Editing a minibinder against a streptococcal ribose/galactose isomerase

The target, a ribose/galactose isomerase from Streptococcus: MISLLIESQALDFVVTGCSSGQGMMLACNSLPGLYCGFVQTPQDAFLFGRINNGNVVSLPLGLTVGWCGELNLEYTLEKLFDGEFGVGYPQTDAVRKQQEAAQLTIIGQITKKRFLEIIDEIDESLIRKVVNRKVFYQYLDENGKNRALVDRLQNFID

The starting design, a 63-residue minibinder: NKVVFTEKDGIIIARDPDDPDFSILAPAFRDEDGNVLSVIVGIKNIYYKDVHKIVKKILLRLL

Co-folded model of the target and the binder:
Amino acid sequence: MISLLIESQALDFVVTGCSSGQGMMLACNSLPGLYCGFVQTPQDAFLFGRINNGNVVSLPLGLTVGWCGELNLEYTLEKLFDGEFGVGYPQTDAVRKQQEAAQLTIIGQITKKRFLEIIDEIDESLIRKVVNRKVFYQYLDENGKNRALVDRLQNFID
Amino acid sequence: NKVVFTEKDGIIIARDPDDPDFSILAPAFRDEDGNVLSVIVGIKNIYYKDVHKIVKKILLRLL
């Protein structure tokens, strides 16, 4: 689902999570177009936005229970979106960090196929489960700029 | 903020009628007992004002 949202260009950023957040990060970084950071603290979130410039964060949602867990979530989200992505920390490093992030994207595009290139090799039942959530496909169709991918996904709708 | 929320089939959509460049798609994944296994909050336009408050509101509603 997340890889389809990003690869279709329907949206730009995903906040996700599971109990520990580590499994979600590993799964995301195994999929086309996803560059996921594990974020537990406001400092993690701030640095991810300022320096690493990825497109997914994975939160350890099971670890937010207990005293002040909702405050940590609030501060983390506040710092994740605090200012423009890629402006650096320190700011004098911004161009270098942007270049390093761009190089990682180039490497990822070399080492991973695009979703459209693998869509016929993936178990069809997995794709059908996702696109037959009709609210999800409707959102892709309305917002997705990658029309080749979005129109191909229509073939999997019952 | 003039953000309008709709929820259908366990998916929350947030929109601003005056800003077509902003939206959020937020599905949750639950087990048979209704416990949250994972959440996704997908954001179109992360520079929308106070977006962190909207994301927090959605996450707390899903959990």
């Amino acid at each position: 689902m997340i890889s389809l949202l990003i690869e279709s260009q329907a949206l730009d950023f995903v906040v996700t999570g599971c109990s520990s957040g580590q499994g979600m990060m590993l799964a995301c970084n195994s999929l086309p177009g996803l560059y996921c950071g594990f974020v537990q603290t406001p400092q993690d979130a701030f640095l991810f936005g300022r320096i690493n410039n990825g497109n997914v964060v994975s939160l350890p949602l099971g670890l937010t229970v207990g005293w002040c867990g909702e405050l940590n979530l609030e501060y983390t989200l506040e710092k994740l979106f605090d200012g423009e992505f890629g402006v650096g920390y320190p700011q004098t490093d911004a161009v270098r960090k942007q270049q390093e992030a761009a190089q990682l994207t180039i490497i990822g595009q070399i080492t991973k196929k695009r979703f459209l290139e693998i869509i016929d090799e993936i178990d069809e039942s997995l794709i059908r489960k996702v696109v037959n959530r009709k609210v999800f496909y409707q959102y892709l169709d309305e917002n997705g700029k990658n029309r080749a991918l979005v129109d191909r996904l229509q073939n999997f709708i019952d | 903020n003039k953000v309008v929320f709709t929820e259908k089939d366990g998916i929350i959509i947030a929109r601003d009628p005056d800003d077509p460049d902003f939206s959020i798609l937020a599905p949750a994944f639950r087990d048979e007992d209704g416990n949250v296994l994972s959440v996704i909050v997908g954001i179109k336009n992360i520079y929308y004002k106070d977006v962190h408050k909207i994301v927090k509101k959605i996450l707390l509603r899903l959990l």

The site centred on a target strand running from D12 to C18, which paired with the binder's fourth strand through backbone hydrogen bonds from V39, V41 and I43. On one side, the binder's sheet covered the target's N-terminus and its surface from R133 to N143. On the other, the binder's helix lay against the target's L73, L77 and F81, beside the acidic E70, E74 and E78.

All structures and effects on binding described here were computational predictions, not measurements. Each step edited the working design, the best so far, and was compared with it.

The first step, K44H with L60E, made no real difference in silico. H44 kept the lysine's packing on the target's L11 but lost its hydrogen bond to N143, and the binder's N45 lost its backbone bond to the target's D12. E60 replaced a marginal leucine contact with no steady one.

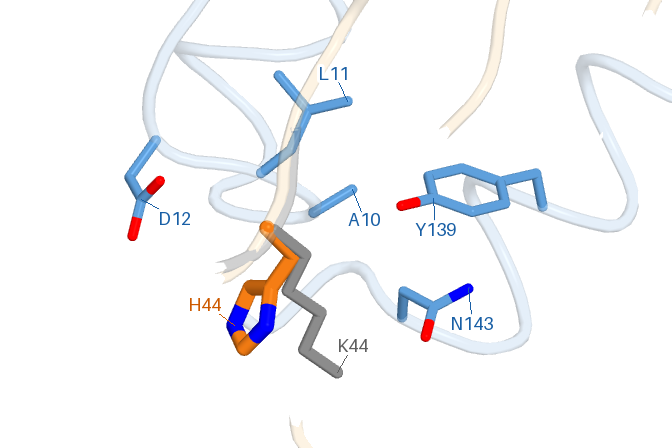
K44H near target L11, D12 and N143, with the old side chain gray, the new one orange and target residues blue. Here and below, any dashes link polar atoms that lie close in one sampled model; only those that persist from model to model count as bonds in the text.

I40V with Y47R also left predicted binding about the same. The shorter V40, in the pairing strand, held the target's I2 but no longer reached M1. In the following loop, R47 only grazed the target's E84 and F85, where tyrosine had packed on the first and hydrogen-bonded to the backbone of the second.

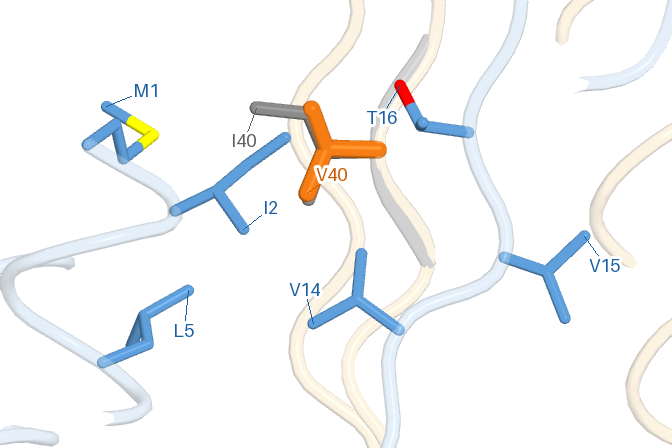
I40V beside target M1 and I2.

L25Y with G42S was expected to hurt. On the third strand, Y25 traded the target's L5 for V135 while keeping F136 and Y139. S42 packed on the target's L11, and the binder's K8 and D9 lost contact with V135 and R133. A side chain replacing glycine in the pairing strand may have shifted the sheet, though neither edit was tested alone.

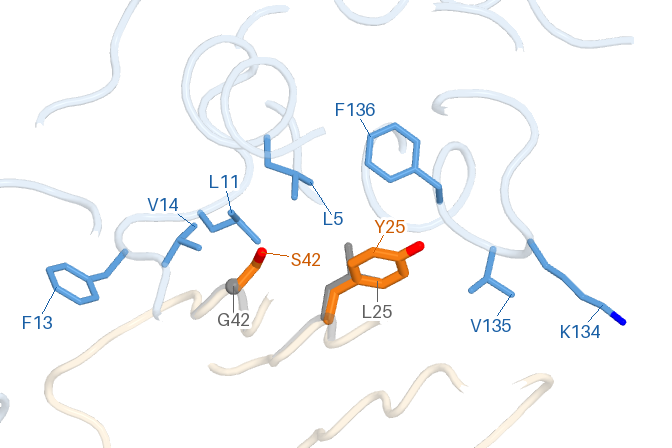
L25Y and G42S with target L5, L11, V135 and F136.

F29E with V55I had no clear effect on predicted stability. E29 exchanged packing on the target's M1 for a salt bridge to R133. In the helix, I55 added the target's F81 to its L77 contact, but the binder's I43 moved from F81 to F13, so packing seemed mainly to be redistributed.

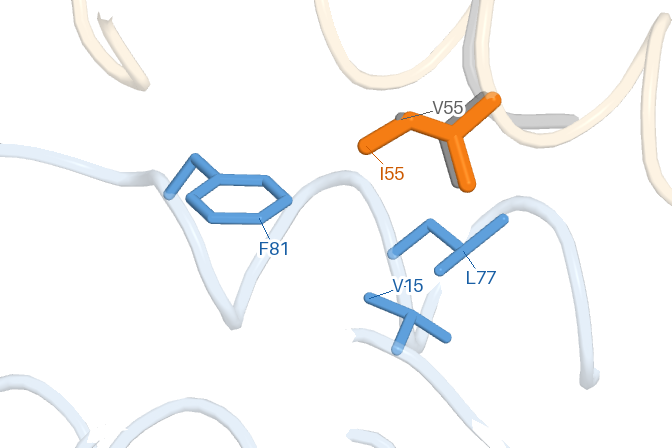
V55I among target V15, L77 and F81.

I11A and K44R together performed like the working design in silico. On the second strand, A11 kept the target's V135 but gave up R133 and F136. R44 still packed on the target's L11 and now bonded to the backbone of N143, while bringing its positive charge close to K145.

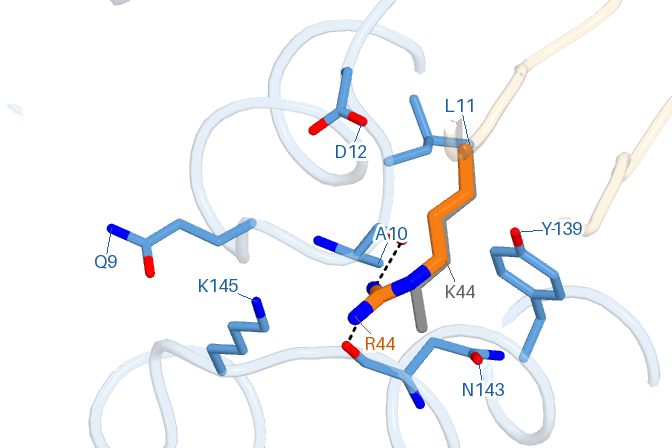
K44R near target L11, N143 and K145.

K44G with L59M was expected neither to help nor to hurt. Glycine lost the bond to the target's N143 and most of the L11 contact, and the binder's N45 again let go of D12. The flexible M59 reached beyond the target's L73 to its V15, L59 and L61, possibly offsetting those losses.

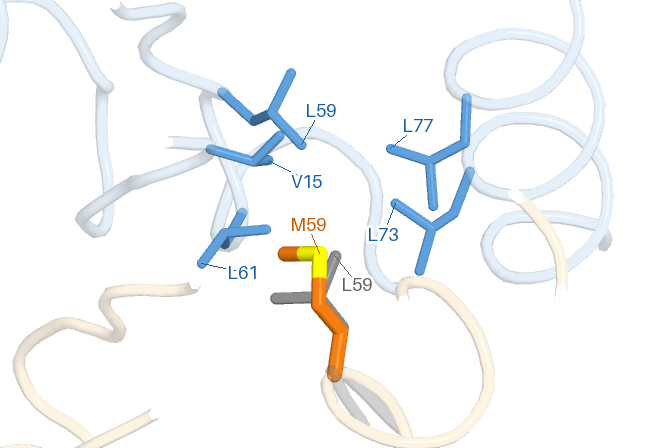
L59M among target V15, L59, L61 and L73.

With I13V and I46F, the prediction again hardly moved. V13, on the second strand, drew back from the target's V135. The ring of F46 met the same aromatic cluster as isoleucine, the target's F13, F81 and F85, and added D12, suggesting room for either hydrophobic shape.

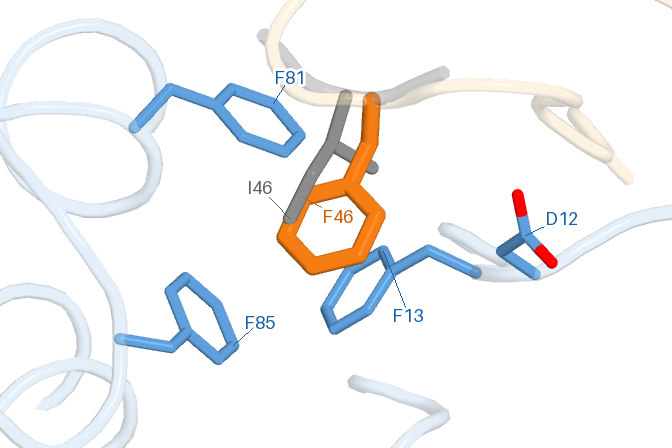
I46F against target D12, F13, F81 and F85.

V55I with K56L was a draw in silico. I55 again took over the target's F81 from the binder's I43. L56 lost the salt bridge to the target's E74 but kept packing on E74 and L77 and added L73, so a nonpolar side chain could apparently stand in for the lysine.

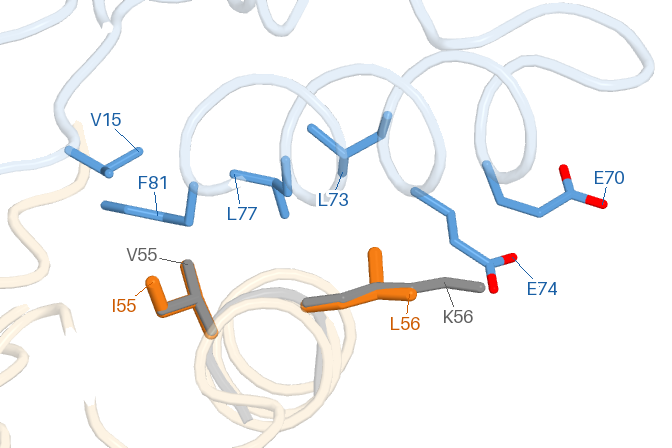
K56L and V55I facing target L73, E74, L77 and F81.

H52Y with K56Y left the predicted complex about as stable as before. Y52 covered the target's L77 and E78, as histidine had. Y56 replaced the E74 salt bridge with packing on the target's L73 and a hydrogen bond to the backbone of E70.

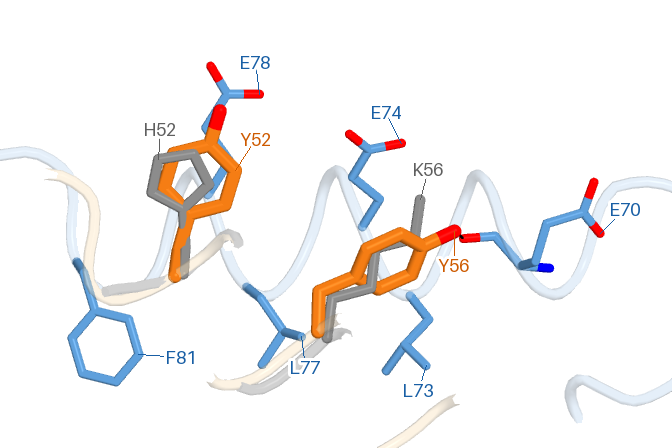
K56Y and H52Y along target E70, L73, E74, L77 and E78.

V55E with L60F was predicted to destabilize the complex. Both made more contact: E55 added the target's V15 and F81 to L77, and F60 settled on E70 and L73, although the binder's K56 slipped off L77. The likeliest cost was burying a carboxylate among hydrophobic side chains, where valine and isoleucine had both been accommodated.

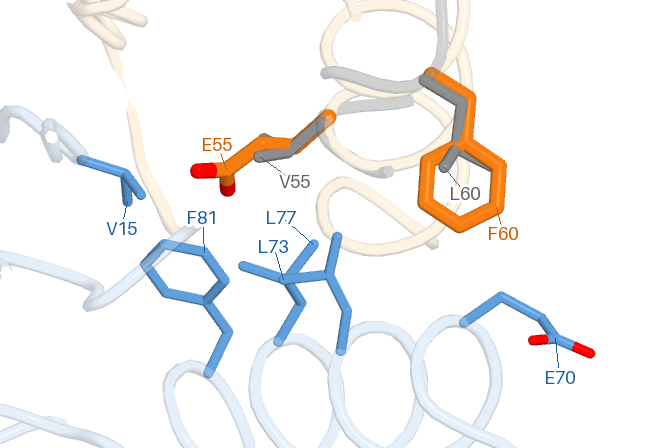
V55E and L60F with target V15, E70, L73, L77 and F81.

I40L with L59Q underperformed in silico. L40 kept the target's M1 and I2 and added L5 and V14. Q59, however, only brushed the nonpolar patch around the target's L73, on which leucine had packed. Since methionine had been tolerated there, the polar amide was a plausible culprit. The starting sequence remained the working design.

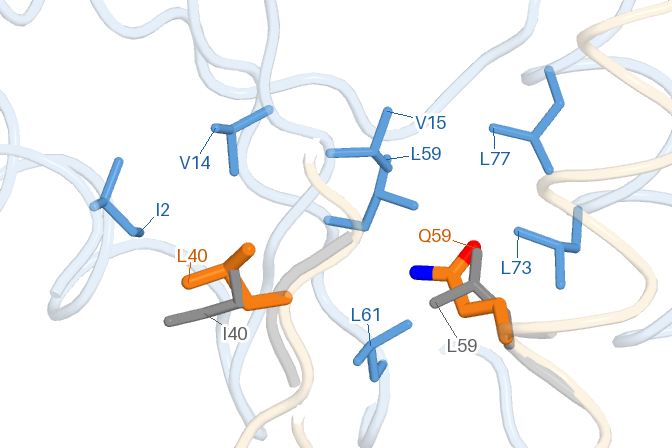
I40L and L59Q with target I2, V14, V15, L59 and L73.

L25Y with P27T outperformed it in silico, and both edits were carried forward. Y25 again left the target's L5 to lie on V135, F136 and Y139, while T27, on the same strand, loosened proline's contact with M1 and skimmed R133. Threonine suits a strand better than proline, which may have mattered more than any contact. Because Y25 had the same neighbours in the unfavorable G42S pair, the accompanying edit probably decided the difference.

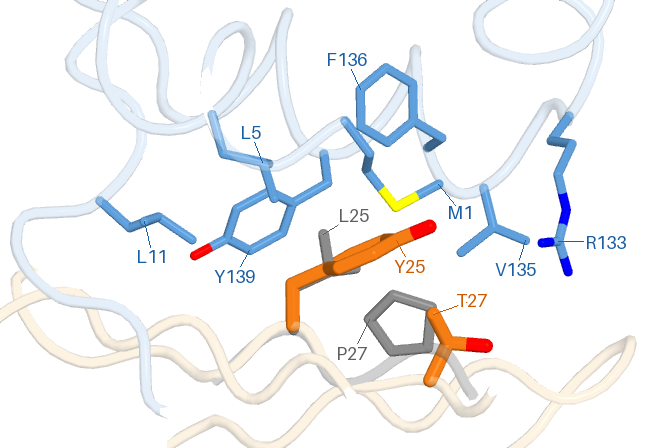
L25Y and P27T near target M1, R133, V135, F136 and Y139.

On this new working design, R15M with Y47R brought no appreciable predicted change. M15, on the second strand, lost the salt bridge to the target's E142, and R47 lost tyrosine's hold on E84 and F85. Neither found a steady replacement, suggesting that both interactions were dispensable.

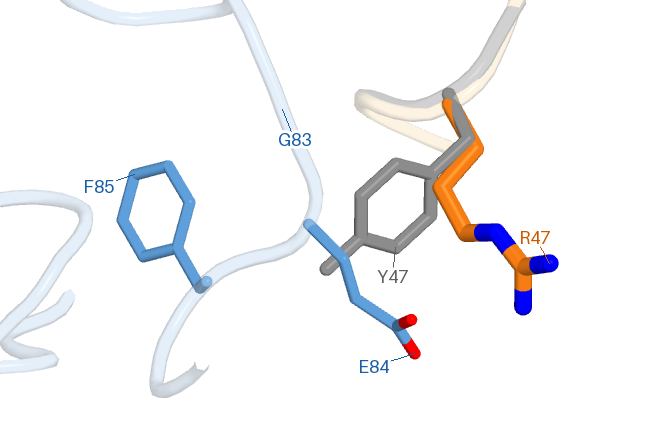
Y47R near target G83, E84 and F85.

I24Q with Y47F was expected to hurt. Position 24, on the third strand, only grazed the target's Y139 before and after. Lacking the hydroxyl, F47 lost the bond to the target's F85 and most of the E84 contact, and the binder's K44 came off L11. Arginine had shed similar contacts without penalty, so the contacts did not explain this well; Q24 may have unsettled the binder's own fold.

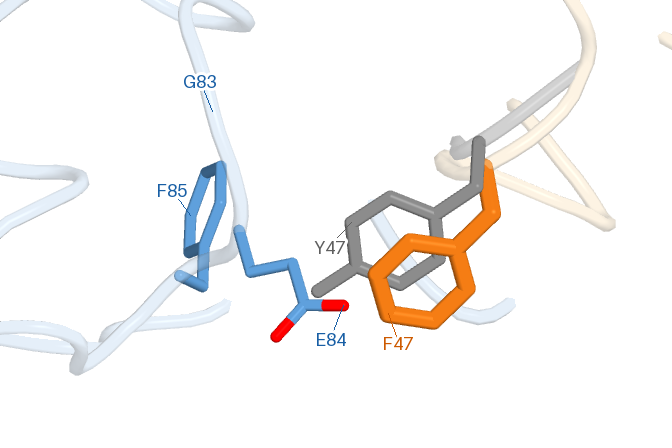
Y47F beside target E84 and F85.

S23Y with V39F also underperformed in silico. Y23 still packed on the target's Y139 but lost serine's hydrogen bond to it. F39 kept its backbone bonds and spread onto the target's V15, G17 and L59. The binder's K44 gained a salt bridge to D12, while its I13 and L59 came off the target's V135 and L77. Either the lost bond or a ring wedged into the strand pairing could have been responsible.

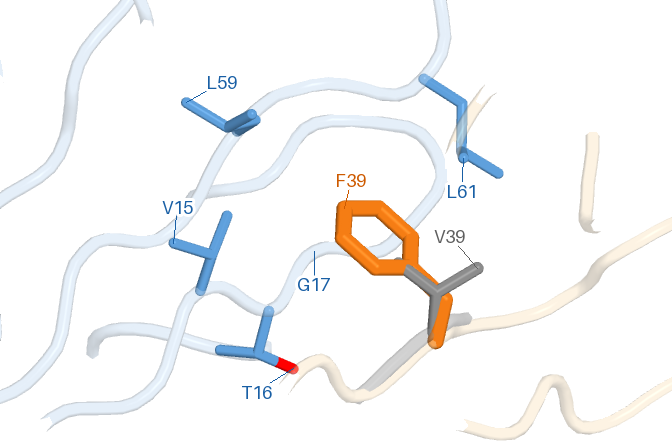
V39F with target V15, T16, G17, L59 and L61.

K8P with V39I was essentially neutral in silico. P8, on the first strand, packed on the target's V135, which lysine by then only grazed. I39 preserved the backbone bonds to the target's T16 and G17 and the packing on L61, though the binder's L63 lost that same leucine.

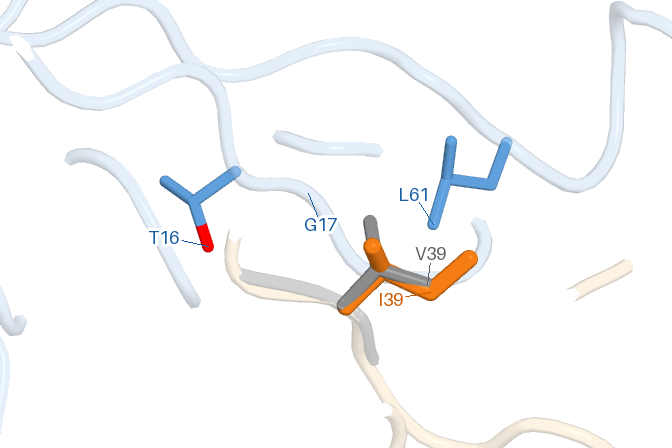
V39I beside target T16, G17 and L61.

Predicted binding held steady with V41L and L59M. L41 retained the bond to the target's V15, which needed only its backbone. M59 this time sat loosely near the target's L73, where leucine had packed on both L73 and L77, and the binder's K56 also lost L77.

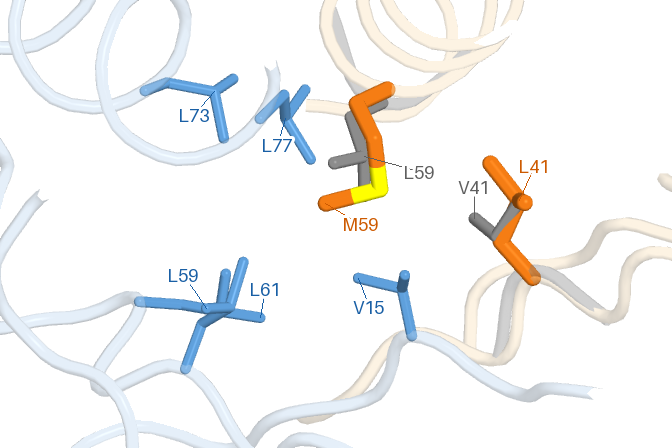
L59M and V41L with target V15, L73 and L77.

L37F with K56H neither stabilized nor destabilized the predicted complex. F37, like leucine, hovered near the target's G17 to S19, and the bond to G17 passed from the binder's V39 to S38. H56 gave up the salt bridge to the target's E74 and added packing on L73, much as leucine had.

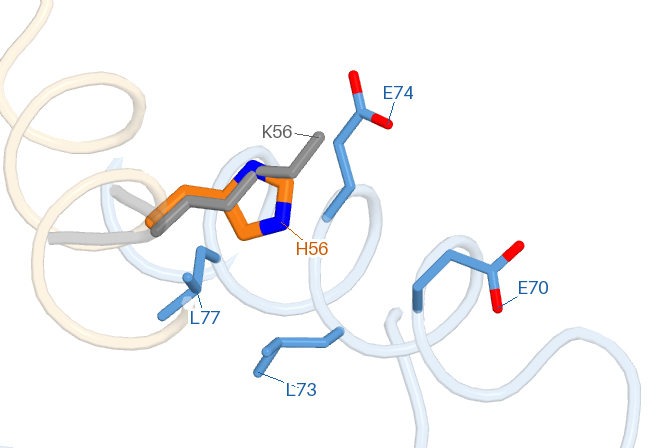
K56H facing target L73, E74 and L77.

K56M with L60R was predicted to stabilize the complex, and both edits were kept. M56 lost lysine's salt bridge but lay across the target's E70, L73, E74 and L77. One helical turn along, R60 replaced a marginal leucine contact with salt bridges to the target's E70 and E74. Other replacements at 56 had come in neutral pairs, which pointed toward the arginine or the combination, but neither edit was isolated.

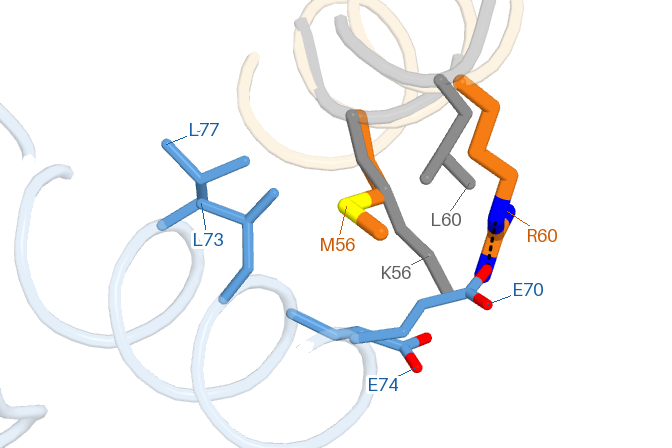
K56M and L60R against target E70, L73, E74 and L77.

The best design carried L25Y, P27T, K56M and L60R, and far outperformed the start in silico, with a confidently predicted interface.

Its sequence: NKVVFTEKDGIIIARDPDDPDFSIYATAFRDEDGNVLSVIVGIKNIYYKDVHKIVMKILRRLL

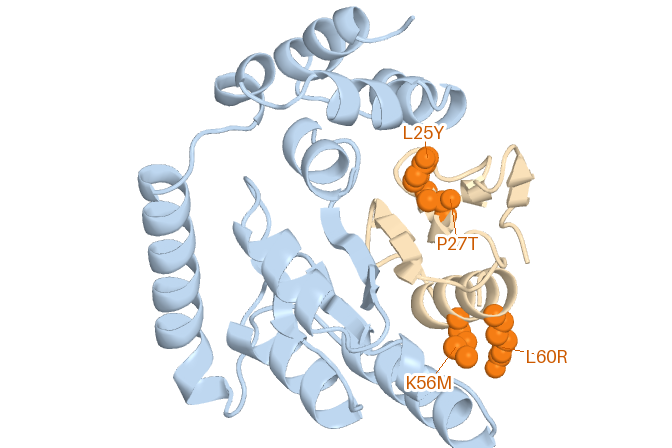
The whole final complex, target pale blue and binder pale orange, with side chains that differ from the start as orange spheres.

For this target, the predictions favored a binder strand paired with the target's D12 to G17 through positions 39, 41 and 43, with aliphatic side chains there and glycine retained at 42. They favored a hydrophobic face, from binder positions 46, 51, 55 and 59, over the target's F13, L73, L77 and F81, bordered by methionine at 56 and arginine at 60 to meet the acidic E70 and E74. On the sheet side, they favored tyrosine at 25, paired with threonine at 27, to cover the target's V135, F136 and Y139, with serine at 23 bonded to Y139. Binder positions 15, 29 and 44 appeared permissive.

The predictions argued against charged or polar side chains at binder positions 55 and 59, and more tentatively against serine at 42, glutamine at 24, and aromatic rings at 23 and 39, though each was seen only alongside another edit. Extra contact alone was not enough for a predicted gain; the better designs appeared to match nonpolar side chains to the target's hydrophobic patches and positive charge to its acidic rim.